# Side-chain swaps in a nanobody against a peptidyl-prolyl isomerase

The starting design was a 126-residue nanobody (VHH), modelled with its CDR2 and CDR3 loops against a eukaryotic peptidyl-prolyl cis-trans isomerase. All structures and binding changes described here were computed from predicted interfaces, and none was measured. Residues are numbered sequentially along each chain, without an antibody numbering scheme.

Target sequence: MGDQLPPGWVKNISKSTGKEYYFNTETQESRWTVPTEEEARSARSNQTSQVRASHILAKHRDSRRPSSWRQENITRSKDEALAIIEGYRKQIENGDATFEQIASKYSDCSSAHKGGDLGFFGRGQMQKAFEDVAFGMTTGEISEPFFTESGCHIVLRTG

Starting nanobody: QVQLVESGGGLVQAGDSLRLSCAASGRTDSIKQYAWFRQAPGKEREFVAAINLILGLTYYADSVRGRFTISKDNAKNTVNLRMNSLKSEDTAIYYCAAATKVVLRISRLLEGMDYWGQGTQVTVSS

Predicted complex (target, then binder):
Amino acid sequence: MGDQLPPGWVKNISKSTGKEYYFNTETQESRWTVPTEEEARSARSNQTSQVRASHILAKHRDSRRPSSWRQENITRSKDEALAIIEGYRKQIENGDATFEQIASKYSDCSSAHKGGDLGFFGRGQMQKAFEDVAFGMTTGEISEPFFTESGCHIVLRTG
Amino acid sequence: QVQLVESGGGLVQAGDSLRLSCAASGRTDSIKQYAWFRQAPGKEREFVAAINLILGLTYYADSVRGRFTISKDNAKNTVNLRMNSLKSEDTAIYYCAAATKVVLRISRLLEGMDYWGQGTQVTVSS
């Protein structure tokens, strides 16, 4: 007996406040209240085998293929690529540019010609690090910067 | 300065629809994102829906997805929440909120809001 959590939910303790909170391991949602069975059932029924995402890529000299449609030989460092991606996030936060505008003009991926859109994909179709980020996001979110062998990315989850 | 005023709340029966409106005034050209939150008695304020004016995207809590629709009327400068198939669990004070920056993660939306309305009560009877 005792309080049972719906499938997918776990109880955690905030290190900063000492308060209990609830975390959904499938959707990565956090909340302070015990989820109802209806809320948990709805979350499980919305789990998908495919997602749609856009991304912006900044390559660096140690990328697997350090060239792009923008630059034949990419010489910037890994740290400089991260700083570039962080700058894009700031422009989006401030409303100075949209994700699509930045991707079209500056992404080192050929998807730039589609505003960064990669379409729908399932697990097993992208680099693992990229897949894990995209599947771990909620539609509408923009990720933190992360690296793959291709370079530094941010992802906008669109579907 | 931005002022947000909610309207459209009331008492309805389960299954009914209701439309909330948030009138924004003041320096609204600085606003990048609007959101609706709600707070049921004895519970924490929770995210309901958001509209990102820069990315052109809408976001929904799972508990309302498919039932609620957020939209912006640029001519009237209002942010609307159409609520269909209401349930007793939707009973709460609904708050309109606005941010001068785009909040990139849903988990940060509550803390990222710069302006809040006074709230409008929605009560759904069984």

In CDR3, the nanobody's K101, V102 and L104 lay along a target helix bearing R89, E93 and N94, while L104, R105 and I106 met a target loop at T138, E141 and I142. In CDR2, I54 rested on the target's G95 and T98, L55 on F99 and I142, L57 on L156, and Y59 on G140. K32 of CDR1 also reached the target's G95.

Each step applied one or more swaps to the baseline, meaning the best design up to that point.

## 1. V102I

Predicted affinity for the V102I variant stayed about the same. In CDR3, isoleucine lay against the target's E93 and kept the backbone-to-backbone hydrogen bond with it, as valine had. Both side chains are β-branched and nonpolar, and the extra carbon found no new partner. The pose shifted, bringing the binder's K32 onto the target's N94 while I54 left G95 and L55 left I142. The starting design remained the baseline.

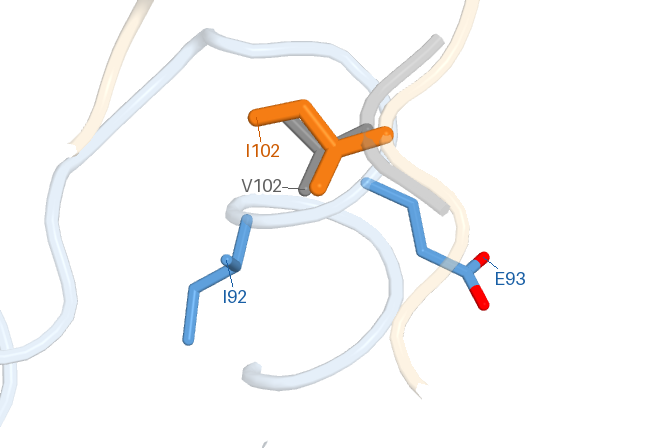
The binder's V102I swap beside target residues I92 and E93, with the old side chain gray, the new one orange and the target's residues blue. Throughout, dashed lines are the polar contacts of just the one model drawn; a bond that most other predictions lack is treated as absent in the text.

## 2. K101G/R105T

The binder was changed by K101G/R105T, and a severe impairment of binding was predicted. In the baseline, these CDR3 residues supplied a hydrogen bond from K101 to the target's N94 and a salt bridge from R105 to its E141. Glycine has no side chain to offer, and threonine is short and uncharged. The variant could not be placed reliably on the target, so the cost could not be divided between the swaps. Neither was kept.

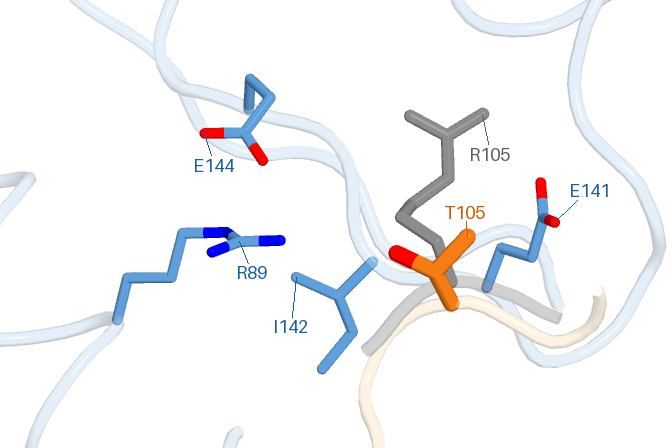
The binder's R105T swap with target residues R89, E141, I142 and E144.

## 3. I54L

Carrying I54L, the modelled complex appeared far less stable than the baseline. I54 of CDR2 had rested against the target's G95 and T98, whereas the leucine variant had no dependable binding geometry. The two residues are equal in size and similarly hydrophobic, so the result suggested a need for isoleucine's shape, with its branch close to the backbone. I54 was retained.

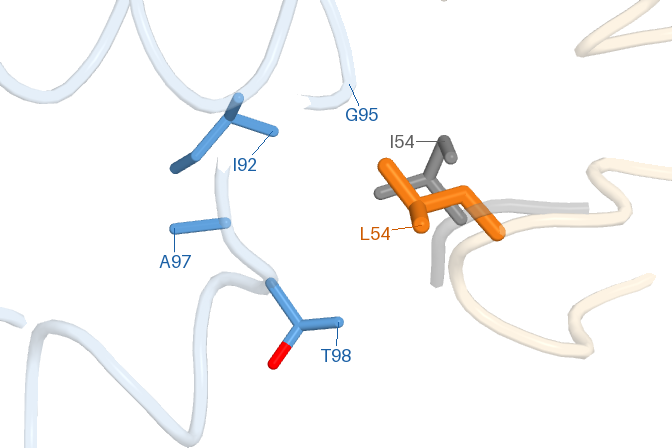
The binder's I54L swap with target residues I92, G95, A97 and T98.

## 4. I54R/R105F

Predicted affinity for the I54R/R105F variant fell sharply, and its position on the target was uncertain. Arginine put a long, charged chain where I54 had met the target's G95 and T98. Phenylalanine removed the charge with which R105 had paired with the target's E141. Either could plausibly have been responsible, and both were discarded.

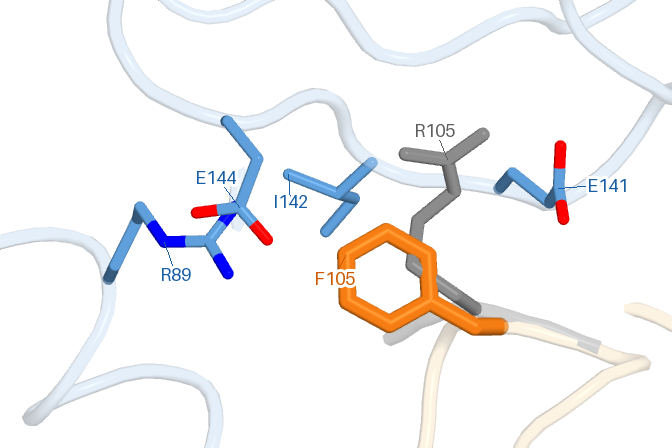
The binder's R105F swap, laid onto the earlier design's pose, with target residues R89, E141, I142 and E144.

## 5. L55I/K101S

With L55I/K101S, binding was expected to suffer greatly. L55 of CDR2 had lain against the target's F99 and I142, and isoleucine moved its branch point toward the backbone. Serine was probably too short to reproduce the hydrogen bond from K101 to the target's N94. No trustworthy pose emerged to show which mattered more, and the baseline was unchanged.

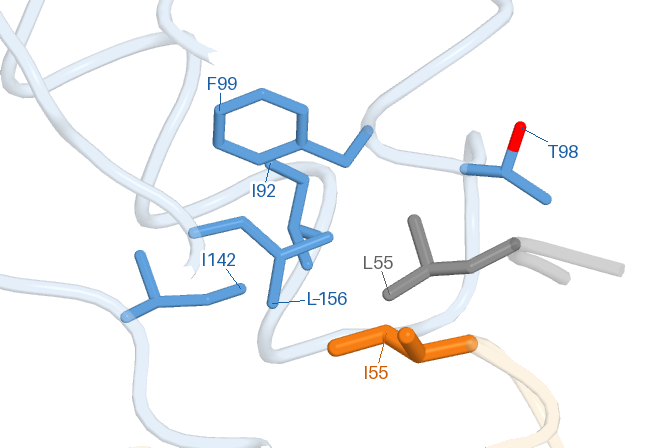
The binder's L55I swap with target residues I92, T98, F99, I142 and L156.

## 6. L55Q

Carrying L55Q, the predicted complex appeared far more stable than the baseline. The pose shifted, and in place of leucine's nonpolar contacts with the target's F99 and I142, glutamine lay against T98 and hydrogen-bonded to the backbone of F99. A backbone polar group needs a partner when it is covered, which an amide can supply and leucine cannot. The site thus seemed to suit a polar residue despite its hydrophobic neighbours. The L55Q variant became the baseline.

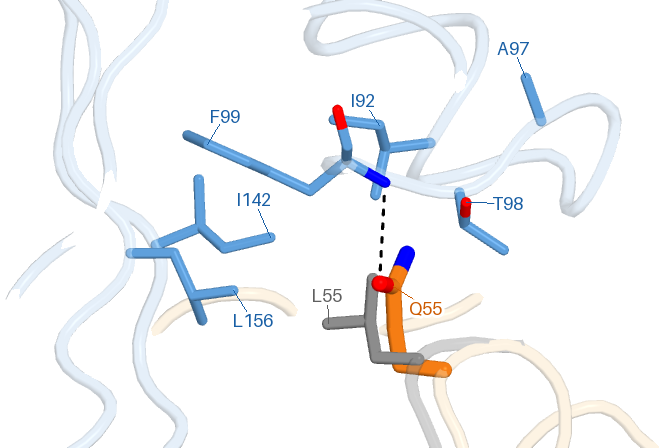
The binder's L55Q swap with target residues I92, A97, T98, F99, I142 and L156.

## 7. L104V

Predicted affinity for the L104V variant dropped steeply. L104 of CDR3 had spanned two parts of the target, touching R89 and E93 on the helix and I142 on the loop, with a backbone-to-backbone hydrogen bond to I142. The valine variant could not be docked with any certainty. Its shorter, β-branched side chain probably failed to fill the space between helix and loop. L104 was retained.

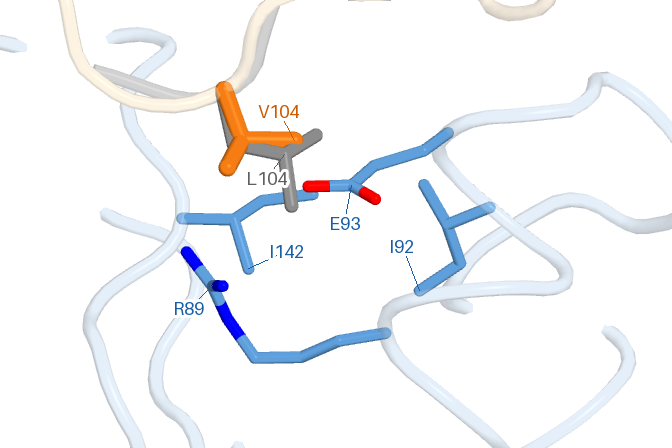
The binder's L104V swap, laid onto the earlier design's pose, with target residues R89, I92, E93 and I142.

## 8. V102T/L104M

The binder was changed by V102T/L104M, and impaired binding was predicted. Threonine preserved valine's interactions with the target's E93. Methionine kept all of leucine's contacts and also reached the target's I92, while the binder's K101 gained a contact with E93. These contacts did not explain the decline. Methionine's flexibility or threonine's polarity may have carried a cost, and neither swap was kept.

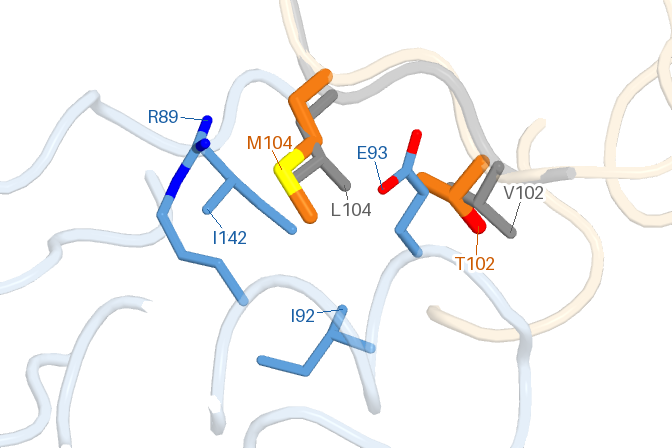
The binder's L104M and V102T swaps with target residues R89, I92, E93 and I142.

## 9. V102I/E111S

Carrying V102I/E111S, the modelled complex appeared more stable than the baseline. I102 engaged the target's E93 as valine had, and CDR3 position 111 made no persistent target contact with either side chain. The pose shifted, however, and the binder's R105 gained a salt bridge to the target's E144, while Y59 recovered its hydrogen bond to the G140 backbone.

Removing a negative charge may have eased the approach to this glutamate-rich surface. V102I alone had made little difference in step 1, but that was before L55Q, so E111S could not be given sole credit. Both swaps entered the baseline.

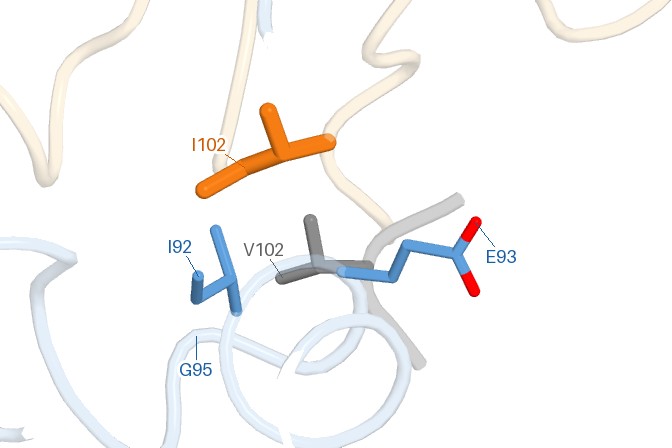
The binder's V102I swap with target residues I92, E93 and G95.

## 10. Y59H/R105N

Predicted affinity for the Y59H/R105N variant went down markedly. In CDR2, histidine matched tyrosine's contacts with the target's G140 and E141, including the hydrogen bond to the G140 backbone. Asparagine only grazed E141, forfeiting arginine's salt bridges to E141 and E144. Hydrogen bonds were also lost from the binder's Q55, K101 and L104 to the target's F99, N94 and I142, respectively. The contacts pointed to R105N as the likelier cause, although it was not tested alone. Both swaps were dropped.

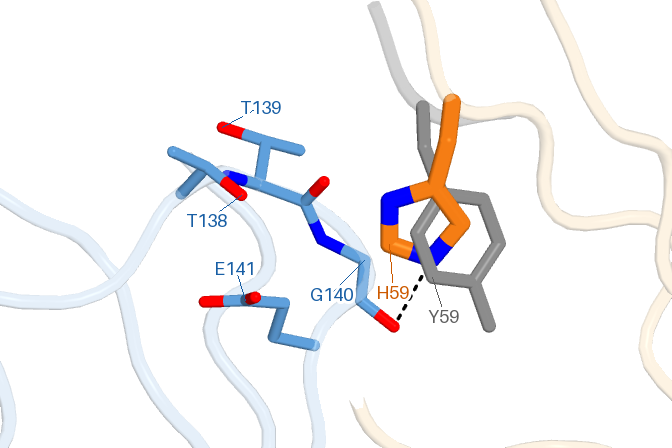
The binder's Y59H swap with target residues T138, T139, G140 and E141.

## 11. Y59I/S107P

The swaps Y59I/S107P brought a predicted enhancement of binding. Isoleucine stayed against the target's G140 and E141 but gave up tyrosine's hydrogen bond. In CDR3, proline brushed E141, where serine had made no lasting contact. In the shifted pose, the binder's framework residue R65 hydrogen-bonded to the target's T138 and R105 reached M137, while I106 left T138.

A smaller residue at 59 may have let the framework approach, and proline may have stiffened CDR3, but their contributions were not separated. Both were carried into the new baseline.

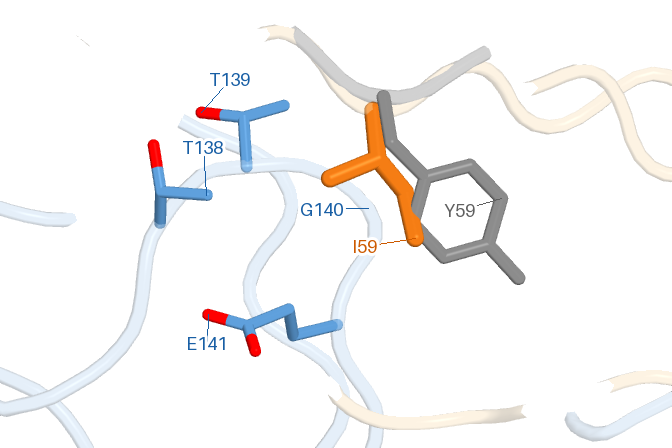
The binder's Y59I swap, with the old binder laid onto the new pose, beside target residues T138, T139, G140 and E141.

## 12. Q55T

Carrying Q55T, the predicted complex appeared about as stable as the baseline. Threonine stayed against the target's T98 but lacked glutamine's hydrogen bond to the F99 backbone, and the binder's I54 lost contact with G95. That hydrogen bond therefore seemed dispensable in this background, at least with another polar residue in place. The baseline kept Q55.

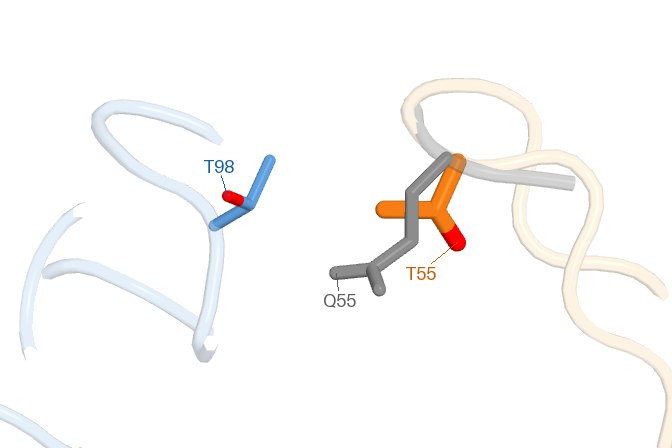
The binder's Q55T swap, with the old binder laid onto the new pose, beside target residue T98.

## 13. Q55L

Predicted affinity for the Q55L variant went down. The restored leucine touched the target's T98 without bonding to F99, and it did not regain its original nonpolar contacts with F99 and I142. Threonine had shown the same contact pattern at no evident cost, so the missing bond alone could not account for the result. Taken with step 6, this suggested that a polar side chain suited the position better than a purely hydrophobic one. Q55 was retained.

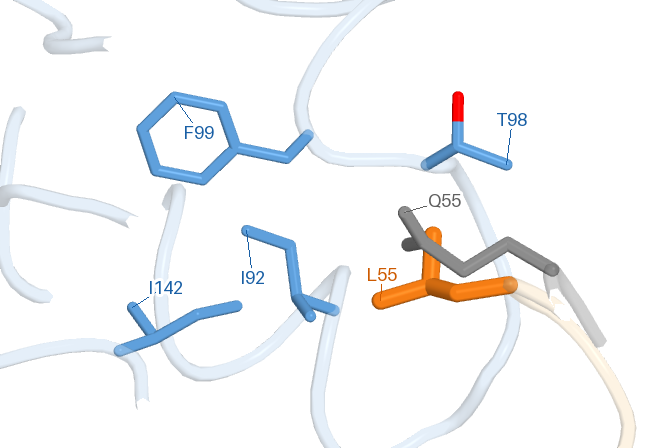
The binder's Q55L swap, with the old binder laid onto the new pose, beside target residues I92, T98, F99 and I142.

## 14. T58E/L104E

The binder was changed by T58E/L104E, and the computed result was a large impairment of binding, with no reliable pose. T58 of CDR2 had only skimmed the target's T139 and G140, whereas L104 had been seated among R89, E93 and I142. Glutamate at 104 would put a charge against the nonpolar I142 and near the like-charged E93, and glutamate at 58 would add another near an acidic loop. The effects could not be separated, and both swaps were discarded.

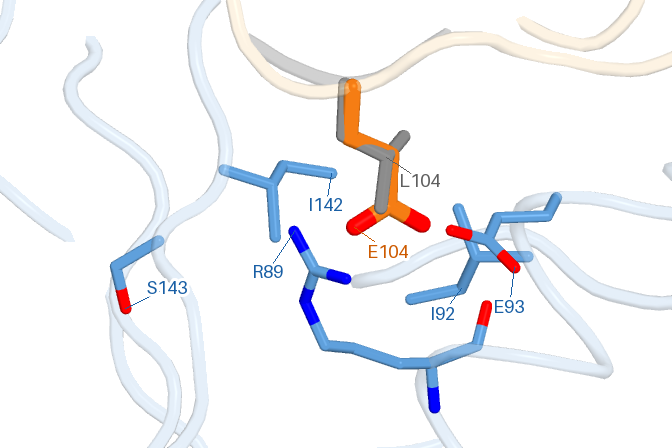
The binder's L104E swap, laid onto the earlier design's pose, with target residues R89, I92, E93, I142 and S143.

## 15. I59Q

Carrying I59Q, the modelled complex appeared less stable than the baseline. Glutamine kept the contact with the target's G140 but lost that with E141, and the hydrogen bond from the binder's R65 to T138 disappeared. A flexible, polar chain probably sat less snugly against this loop than isoleucine did. I59 was retained.

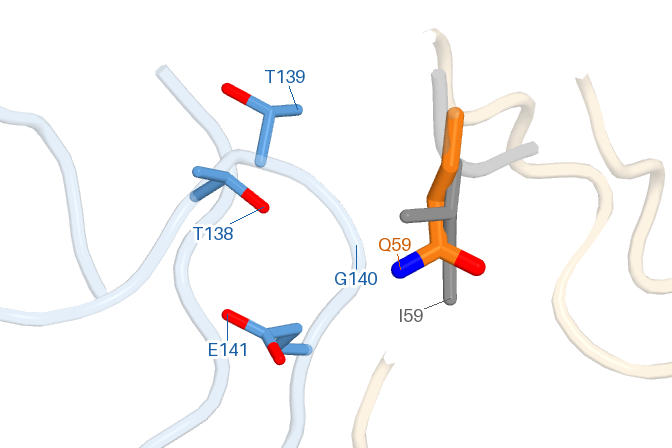
The binder's I59Q swap with target residues T138, T139, G140 and E141.

## The best design

The best design was the baseline established in step 11, carrying L55Q/Y59I/V102I/S107P/E111S. It was predicted to bind far better than the starting nanobody, and its interface was modelled with confidence.

Final nanobody: QVQLVESGGGLVQAGDSLRLSCAASGRTDSIKQYAWFRQAPGKEREFVAAINLIQGLTIYADSVRGRFTISKDNAKNTVNLRMNSLKSEDTAIYYCAAATKIVLRIPRLLSGMDYWGQGTQVTVSS

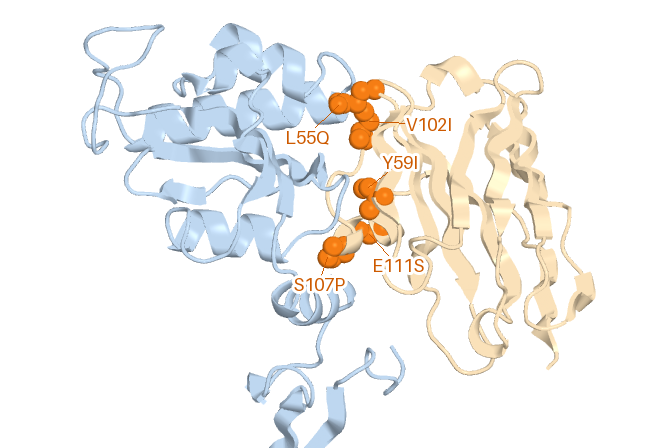
The whole final complex, with the target pale blue, the binder pale orange and the side chains that differ from the start shown as orange spheres.

## What the target wants from a binder

The predictions favored a CDR3 that bridged the target's R89–N94 helix and E141–E144 loop, with backbone hydrogen bonds from binder positions 102, 104 and 106 to E93, I142 and E141. Leucine was preferred at 104, and either valine or isoleucine served at 102. Long, basic side chains appeared to suit 101, facing the target's N94, and 105, facing E141 and E144, although these were only replaced alongside other swaps. P107 and S111 each arrived in a favorable pair.

In CDR2, the predictions favored isoleucine at 54 against the target's G95 and a polar glutamine or threonine at 55 beside T98. Isoleucine was preferred to glutamine at 59, against G140 and E141, where it accompanied the bond from the framework's R65 to T138. L57 kept its contact with the target's L156 and was never varied.

The single swaps to avoid were leucine at 54 or 55, valine at 104 and glutamine at 59. Paired swaps also argued, less directly, against removing the positive charges at 101 and 105 or adding negative charge near the target's glutamates. Neither a conservative swap nor an extra contact guaranteed that predicted binding would hold.